# Side-chain replacements in a nanobody against a cold-shock domain

Target, a cold-shock domain (CSD)-containing protein: MAKGTVKWFNPTKGYGFIQPSNGGKDVFVHISAVEKAGLSTLNEGQSVEYEEVANRGKTSAENLKV

Starting nanobody (VHH): EVQLVESGGGVVQPGGSLRLSCAASGFTMSGEIMYWYRQAAGIERELIARIVSPSSILYVDSVKGRFTISRDNSENTMYLQMNSLRAEDTGLYYCAKLDYSGGSDAYDIWGQGTLVTVSS

Backbone model:
Amino acid sequence: MAKGTVKWFNPTKGYGFIQPSNGGKDVFVHISAVEKAGLSTLNEGQSVEYEEVANRGKTSAENLKV
Amino acid sequence: EVQLVESGGGVVQPGGSLRLSCAASGFTMSGEIMYWYRQAAGIERELIARIVSPSSILYVDSVKGRFTISRDNSENTMYLQMNSLRAEDTGLYYCAKLDYSGGSDAYDIWGQGTLVTVSS
């Protein structure tokens, strides 16, 4: 599990980005991953643990824990 | 090439119904974040509905209870069922797809729009 901080999340648009704690590129997070975690949104500055999952050459955050 | 083609617009009386279609090509719609927007004269495009899955749908307050977004993945087509139409619903209706490439940016890809006119 990687750790990061929510950079921003737009629940209306259904996506956002997580800033990894160890540096590197921001990680896309889809609202489906947020909902699977039992959440309706993420808040800017919120700490989160996640898995980076690669699909079709694009990475996203999955299996979120807050 | 990703393309979105809207259809189903027309002229309808207040209280009437229309069903819009958004046919997609160049990508598989299932699992993508898809949107309906509308644009009235003199106003910026406004988001009115978003679908991610049958269990993850959002409507803005102005259309909630009157409009229903849906998706037929076997036809790669998204729909907007519009009931109880009002004059203020008149506008150009666009479907859109969220596109991201794995960086810090994501963008909408748009169709050409279909015109809905609600008038007596």
């Amino acid at each position: 599990m990687a750790k990061g901080t929510v950079k921003w999340f737009n629940p209306t648009k259904g996506y956002g980005f997580i800033q990894p704690s160890n540096g590197g590129k921001d990680v896309f997070v889809h609202i489906s991953a947020v909902e699977k975690a039992g959440l309706s949104t993420l808040n800017e500055g919120q700490s989160v643990e996640y898995e980076e999952v690669a699909n079709r050459g694009k990475t996203s955050a999955e299996n979120l824990k807050v | 090439e990703v393309q979105l083609v809207e259809s189903g617009g027309g002229v309808v009386q207040p209280g009437g119904s229309l069903r819009l279609s958004c046919a997609a090509s160049g990508f598989t719609m299932s699992g993508e974040i898809m949107y309906w927007y509308r644009q009235a004269a003199g106003i910026e495009r406004e988001l009115i509905a978003r679908i991610v899955s049958p269990s993850s749908i959002l409507y803005v307050d102005s259309v909630k209870g009157r409009f229903t977004i849906s998706r037929d993945n076997s036809e790669n087509t998204m729909y907007l069922q519009m009931n109880s139409l009002r004059a203020e619903d008149t506008g150009l209706y666009y479907c859109a797809k969220l596109d991201y490439s794995g960086g810090s940016d994501a963008y909408d890809i748009w169709g050409q729009g279909t015109l809905v006119t609600v008038s007596s």

Residues are numbered sequentially along each chain, without an antibody numbering scheme. All structures and outcomes described here were computed rather than measured, and real binding may differ.

The site comprised a strand surface bearing the target's Tyr15, Phe17, Phe28 and His30, bordered by loops carrying Pro11 to Lys13, Lys25 and Asp26. The nanobody's CDR3 lay across the aromatic surface and reached target Lys58, while CDR1, CDR2 and nearby framework residues gathered around target Thr12, Lys13 and His30.

## CDR3 and its flanks

Introduced into the starting design, Tyr100→Gln + Gly103→Ser + Ser104→Asp + Ala106→Val produced a predicted gain in binding. Gln100 stayed against target Phe28 and Lys58 and hydrogen-bonded to the backbone of Thr59. Whereas glycine had made little contact, Ser103 bonded to the backbone of target Asp26 and paired its main chain with that of Phe28. Asp104 rested against target Lys25 and Asp26, and Val106 extended alanine's contact with target Tyr15 to Phe17 and Phe28.

Nearby, binder Asp99 gained a salt bridge to target Lys58, and binder Gly102 a main-chain bond to target Thr59. The loop appeared better seated, although no single replacement could be credited. All four were carried forward.

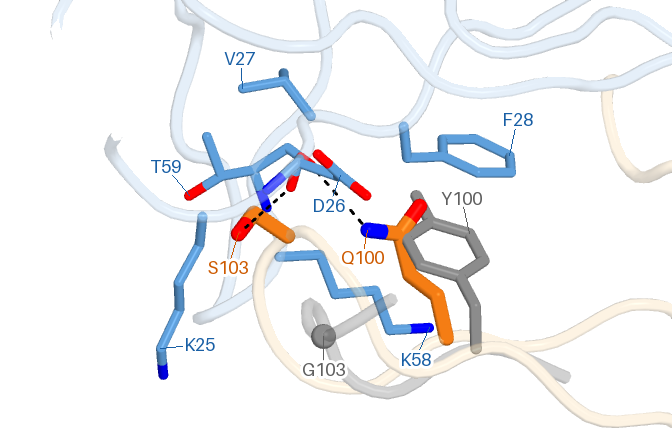
Tyr100→Gln and Gly103→Ser, with old side chains in gray, new ones in orange and target residues, including Asp26, Phe28, Lys58 and Thr59, in blue. In every panel, a dashed line is a polar contact in that particular model; the text follows the consensus of the predictions, so the two can differ.

Predicted affinity after Tyr107→His stood about level with that of the best design so far. Neither ring made lasting contact with the target, and neighbouring CDR3 contacts were both gained and lost. Tyr107 was retained.

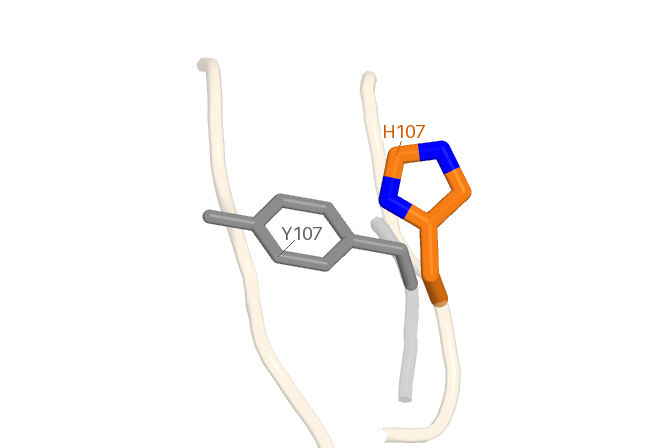
Tyr107→His, with no target residue near enough to be drawn.

The computed effect of Val52→Ile on affinity was detrimental. Both CDR2 side chains lay against target His30, but the hydrogen bond from binder Ser56 to target Glu35 disappeared, perhaps because the extra methyl group shifted the loop.

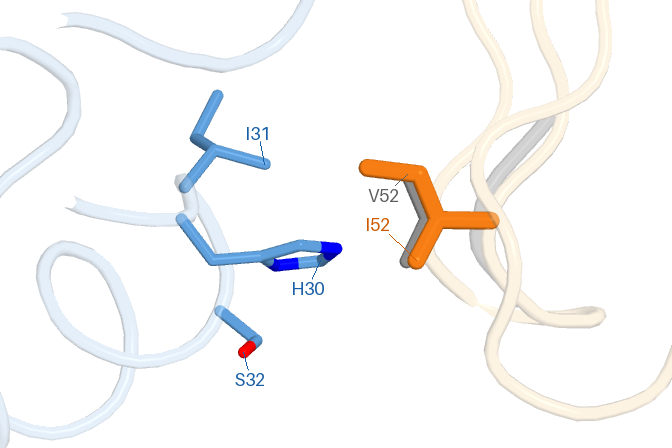
Val52→Ile beside target His30, Ile31 and Ser32.

The modelled outcome of Ser56→Tyr + Gln100→Val + Ser103→Met + Val106→Tyr was a large loss of engagement. The variant could not be placed reliably, so its contacts were unknown. Side chains that had hydrogen-bonded to target Glu35, Thr59 and Asp26 were replaced while bulk was added over the aromatic surface, and either change may have contributed.

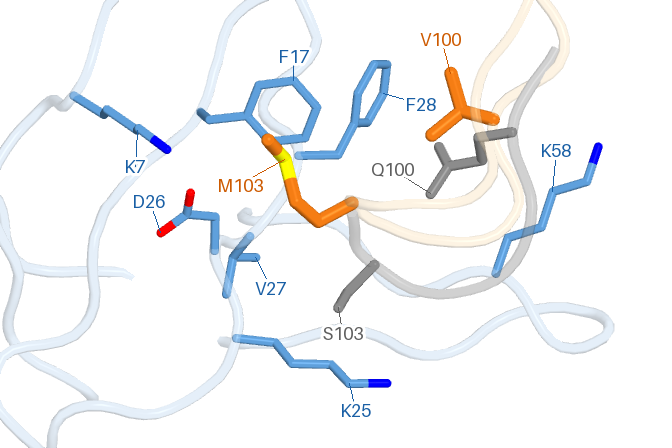
Ser103→Met and Gln100→Val, overlaid on the earlier pose, near target Asp26, Phe28 and Lys58.

Given Asp108→Tyr, binding was expected to be essentially unaltered. The salt bridge from this CDR3 position to target Lys13 gave way to a glancing contact, and binder Tyr37 lost its hydrogen bond to that lysine. The charge pair thus seemed dispensable, but the replacement was not adopted.

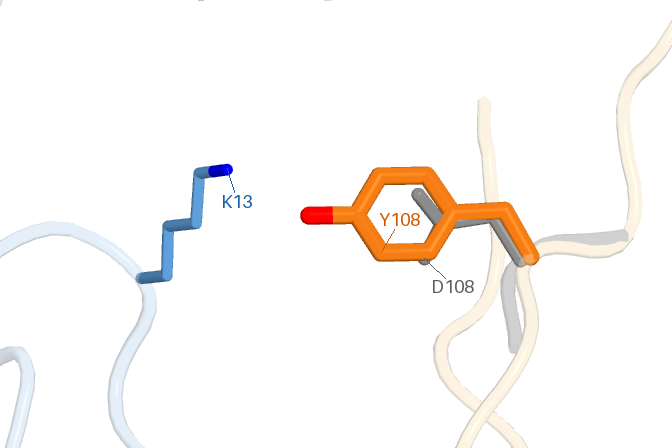
Asp108→Tyr beside target Lys13.

According to the prediction, Leu98→Ile made the binder no better or worse at holding the target. Isoleucine, equally large and nonpolar, covered target Tyr15 and Phe28 as leucine had. Leu98 remained in CDR3.

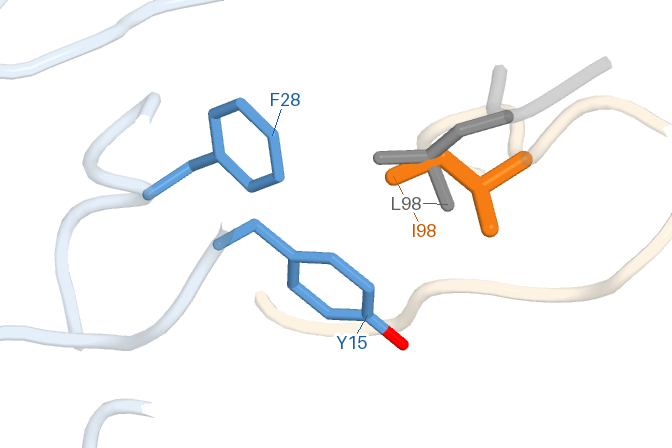
Leu98→Ile against target Tyr15 and Phe28.

## The aromatic surface and the adjoining loop

In the best design so far, Ile33→Val + Arg50→Glu + Leu98→Trp + Ser103→Gly produced a large predicted loss in binding, leaving no dependable model of the complex. Ile33 had touched target Gly14 and His30, and Arg50 had hydrogen-bonded to the backbone of target Pro11 and Thr12. Because CDR3 positions facing target Phe28 changed too, the cause could not be isolated.

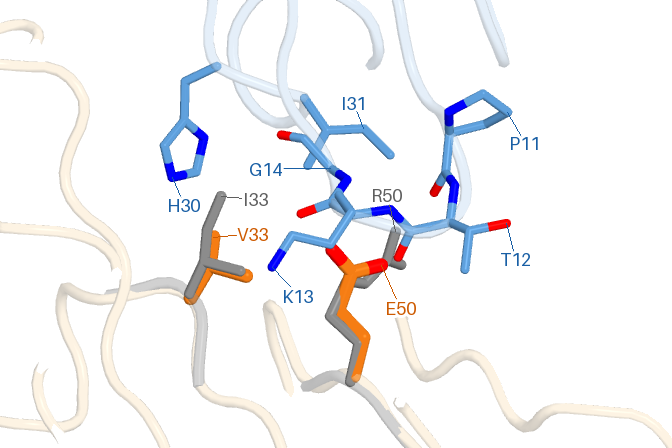
Arg50→Glu and Ile33→Val, overlaid on the earlier pose, near target Pro11, Thr12, Gly14 and His30.

Computed affinity after Tyr35→Phe + Arg50→Glu + Ser103→Gly + Asp104→Arg stood far below that of the best design so far, and the binder's position was uncertain. Phenylalanine lacked the hydroxyl with which Tyr35 had bonded to the backbone of target Lys13, and Arg104 may have been repelled by target Lys25. The replacements at 50 and 103, shared with the preceding variant, were also plausible causes.

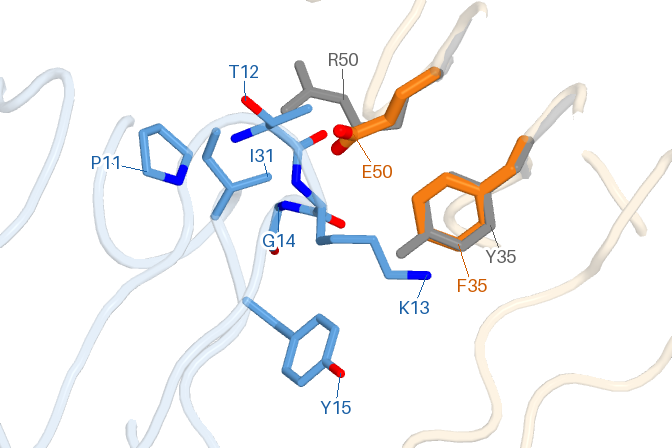
Arg50→Glu and Tyr35→Phe, overlaid on the earlier pose, near target Pro11 to Tyr15.

The expected effect of Leu98→Asn on affinity was strongly detrimental. No trustworthy arrangement emerged, but the contrast with isoleucine suggested that target Tyr15 and Phe28 needed a nonpolar partner here. An amide is costly to bury without hydrogen bonds to replace those it makes with water.

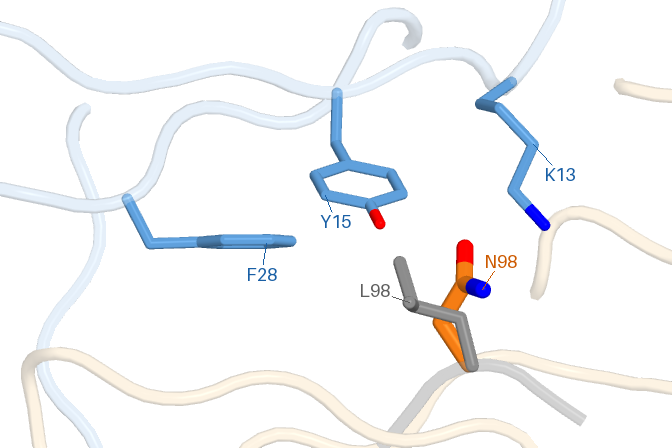
Leu98→Asn with target Lys13, Tyr15 and Phe28.

For Val106→Leu, the predicted outcome was a loss of engagement. Leucine still met target Tyr15, Phe17 and Phe28, but binder Gly102 and Ser103 lost their main-chain bonds to target Thr59 and Phe28, respectively. The longer side chain may have propped CDR3 away from the strands.

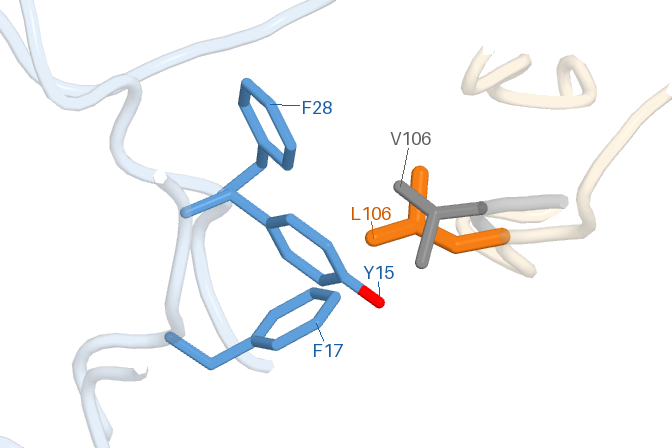
Val106→Leu against target Tyr15, Phe17 and Phe28.

## Around the target's Pro11–Lys13 loop

With Leu58→Ala, binding was expected to improve. This CDR2 position touched target Thr12 both before and after, so the contacts did not explain the gain. Ala58 was carried forward.

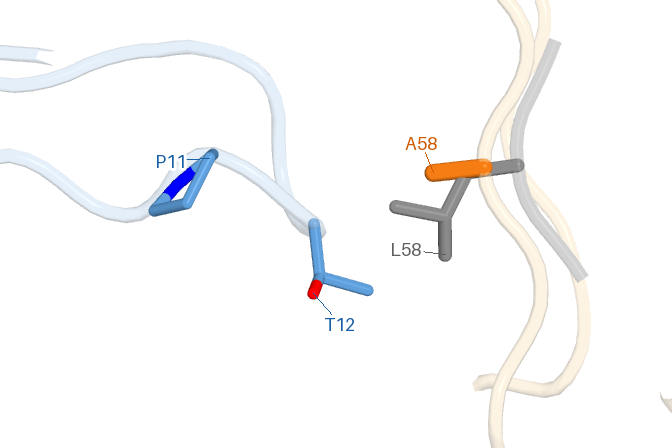
Leu58→Ala beside target Pro11 and Thr12.

In the prediction, Tyr35→Arg made the binder worse at holding the target. The CDR1 tyrosine had lain along target Lys13 and bonded to its backbone, whereas arginine only grazed it. Binder Tyr37 also lost its bond to that lysine. Removing the ring and bringing like charges together probably outweighed the packing gained elsewhere.

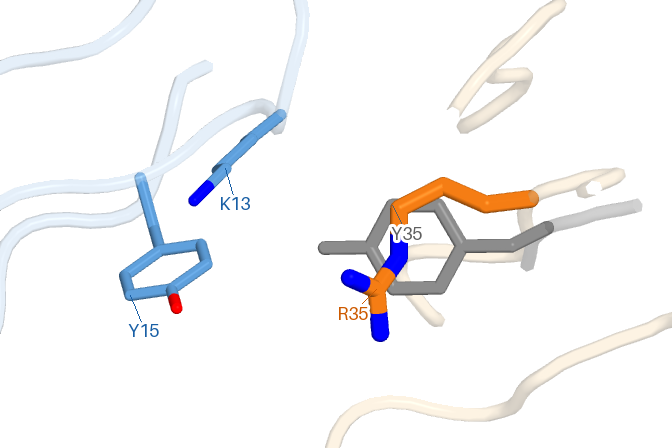
Tyr35→Arg beside target Lys13 and Tyr15.

Introducing Tyr35→Trp + Arg50→Leu + Val52→Asp + Gln100→Glu produced a large computed loss in binding, with no reliable geometry. Leucine could not supply arginine's hydrogen bonds to the target loop, and aspartate put a charge where valine had met target His30. Individual contributions could not be separated.

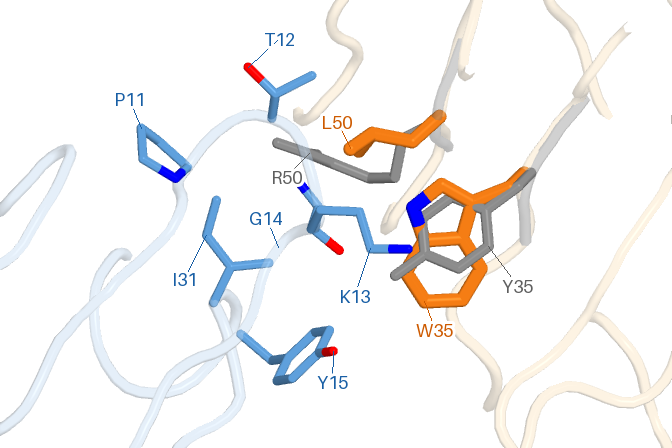
Arg50→Leu and Tyr35→Trp, overlaid on the earlier pose, near target Pro11 to Tyr15.

Predicted affinity after Arg50→Glu alone fell far below that of the best design so far, and the complex was poorly defined. Arginine can donate hydrogen bonds to the backbone carbonyls of target Pro11 and Thr12, whereas neither a glutamate nor a leucine side chain can. Loss of this donor would fit every variant altered at position 50.

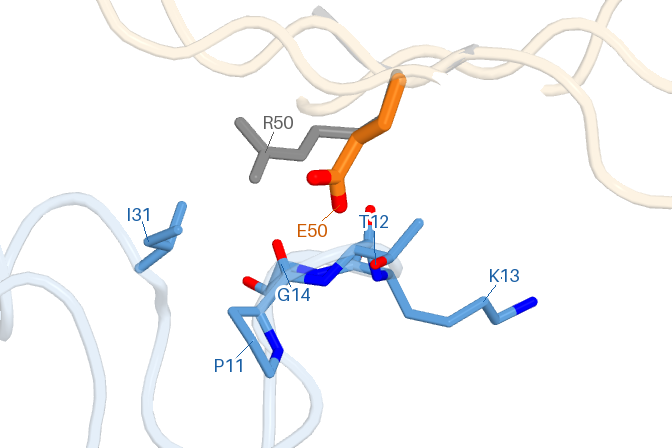
Arg50→Glu, overlaid on the earlier pose, near target Pro11, Thr12 and Lys13.

The modelled effect of Asp108→Tyr, now in the design containing Ala58, was beneficial. Here aspartate already made only marginal contact with target Lys13, as did tyrosine, so there was no salt bridge to forfeit. Elsewhere contacts were only lost, leaving the gain unexplained. Tyr108, neutral in its earlier setting, was carried forward.

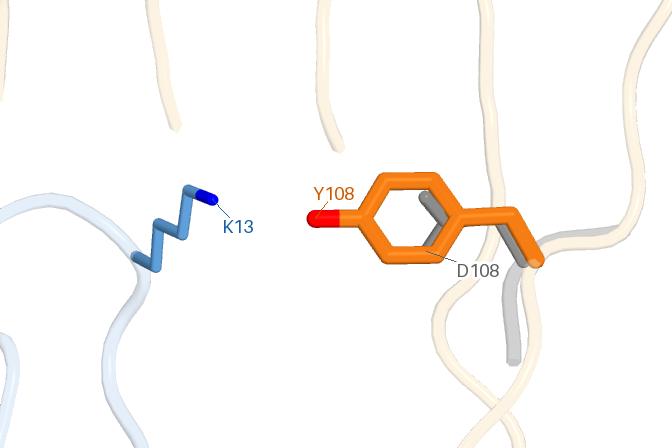
Asp108→Tyr with target Lys13.

## CDR2 and CDR3 along the strands

The predicted outcome of Ala58→Leu + Gln100→Tyr + Ser103→Gly + Val106→Ala, all reversions to starting residues, was a large loss of engagement. Tyr100 still lay against target Phe28 and Lys58 but lacked the bond to Thr59. Gly103 gave up the bonds to target Asp26 and Phe28, and Ala106 no longer reached that phenylalanine. This supported a role for CDR3's hold on the target backbone, although Leu58 may also have contributed.

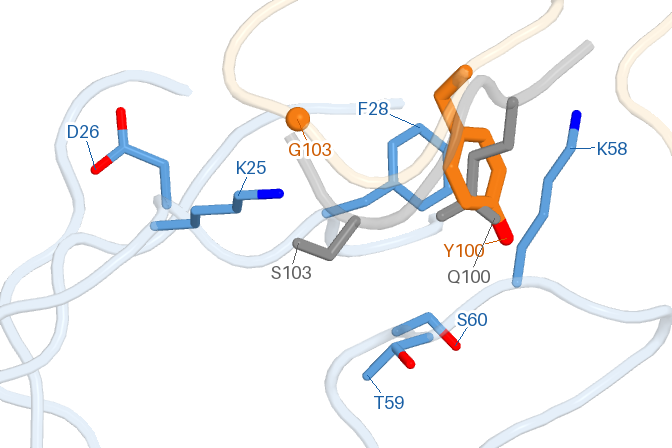
Gln100→Tyr and Ser103→Gly near target Asp26, Phe28, Lys58 and Thr59.

Given Val52→Ile + Ser101→Glu + Asp105→Arg + Val106→Thr, improved binding was expected. Threonine, shaped like valine but bearing a hydroxyl, hydrogen-bonded to target Tyr15 while contacting Tyr15, Phe17 and Phe28. Binder Gly102 gained main-chain bonds to target Gly57 and Thr59, whereas Glu101 and Arg105 only brushed the target. Ile52, unfavourable alone earlier, was again accompanied by loss of the bond to target Glu35. All four were carried forward, their separate effects unresolved.

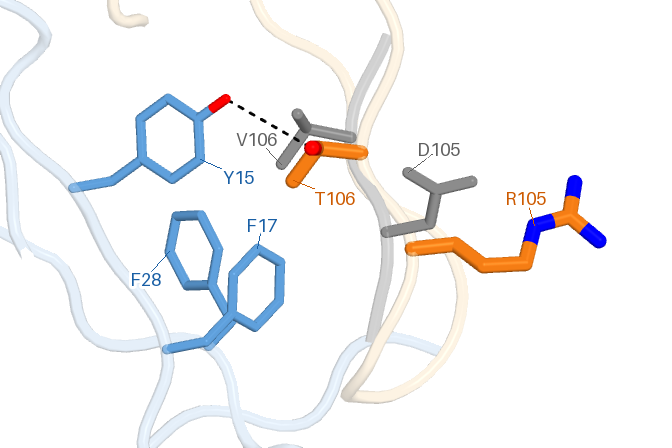
Val106→Thr and Asp105→Arg near target Tyr15, Phe17 and Phe28.

According to the prediction, Ala58→His + Leu98→Met + Gly102→Gln + Ser103→His made the binder far worse at holding the target. Its placement was too uncertain to assign contacts. Gly102 and Ser103 had paired closely with the target backbone, where larger residues may not have fitted, although the positions facing target Thr12 and Tyr15 had changed as well.

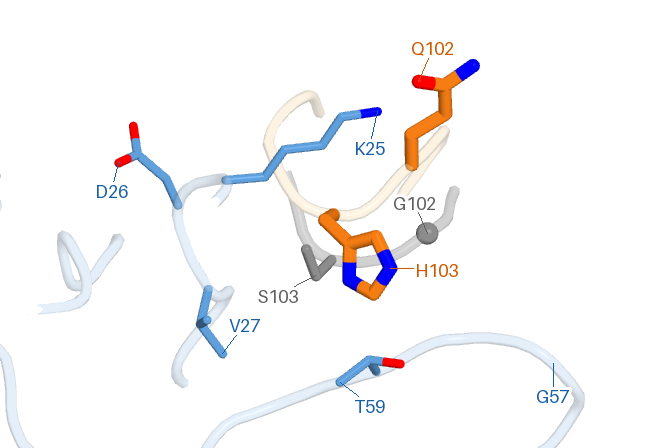
Ser103→His and Gly102→Gln near target Asp26, Gly57 and Thr59.

## The interface as a whole

The best design overall carried Val52→Ile + Leu58→Ala + Tyr100→Gln + Ser101→Glu + Gly103→Ser + Ser104→Asp + Asp105→Arg + Ala106→Thr + Asp108→Tyr. It was predicted to bind far better than the starting nanobody, with a confidently modelled interface.

Final sequence: EVQLVESGGGVVQPGGSLRLSCAASGFTMSGEIMYWYRQAAGIERELIARIISPSSIAYVDSVKGRFTISRDNSENTMYLQMNSLRAEDTGLYYCAKLDQEGSDRTYYIWGQGTLVTVSS

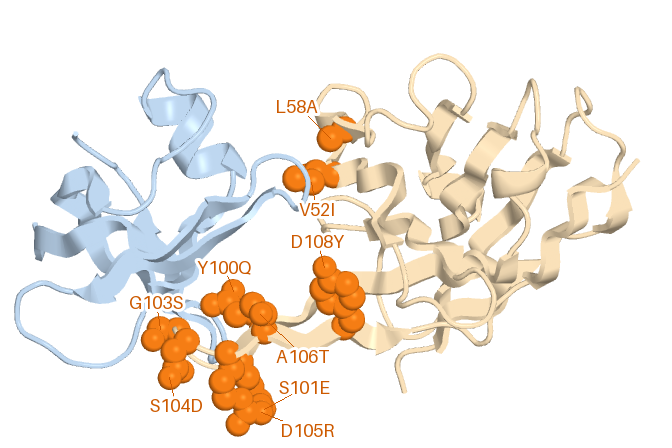
The final complex, with the target in pale blue, the binder in pale orange and side chains that differ from the start as orange spheres.

At the target's Pro11–Lys13 loop, the predictions favoured binder Arg50 and Tyr35 as hydrogen-bond donors to the backbone, with a small alanine at binder position 58. Over the aromatic surface, they favoured leucine or isoleucine at 98 and a compact, branched threonine or valine at 106. Gln100, Gly102 and Ser103 tied CDR3 to the target backbone, although their support came from combined replacements. Binder position 107 appeared to matter little, and the benefit of Tyr108 depended on its setting.

The predictions argued against an acid at binder position 50, arginine at 35, asparagine at 98 and the longer leucine at 106, and less certainly against bulk at 102 and 103. Overall, they favoured covering the target's aromatic rings with side chains small enough to leave its backbone within hydrogen-bonding reach.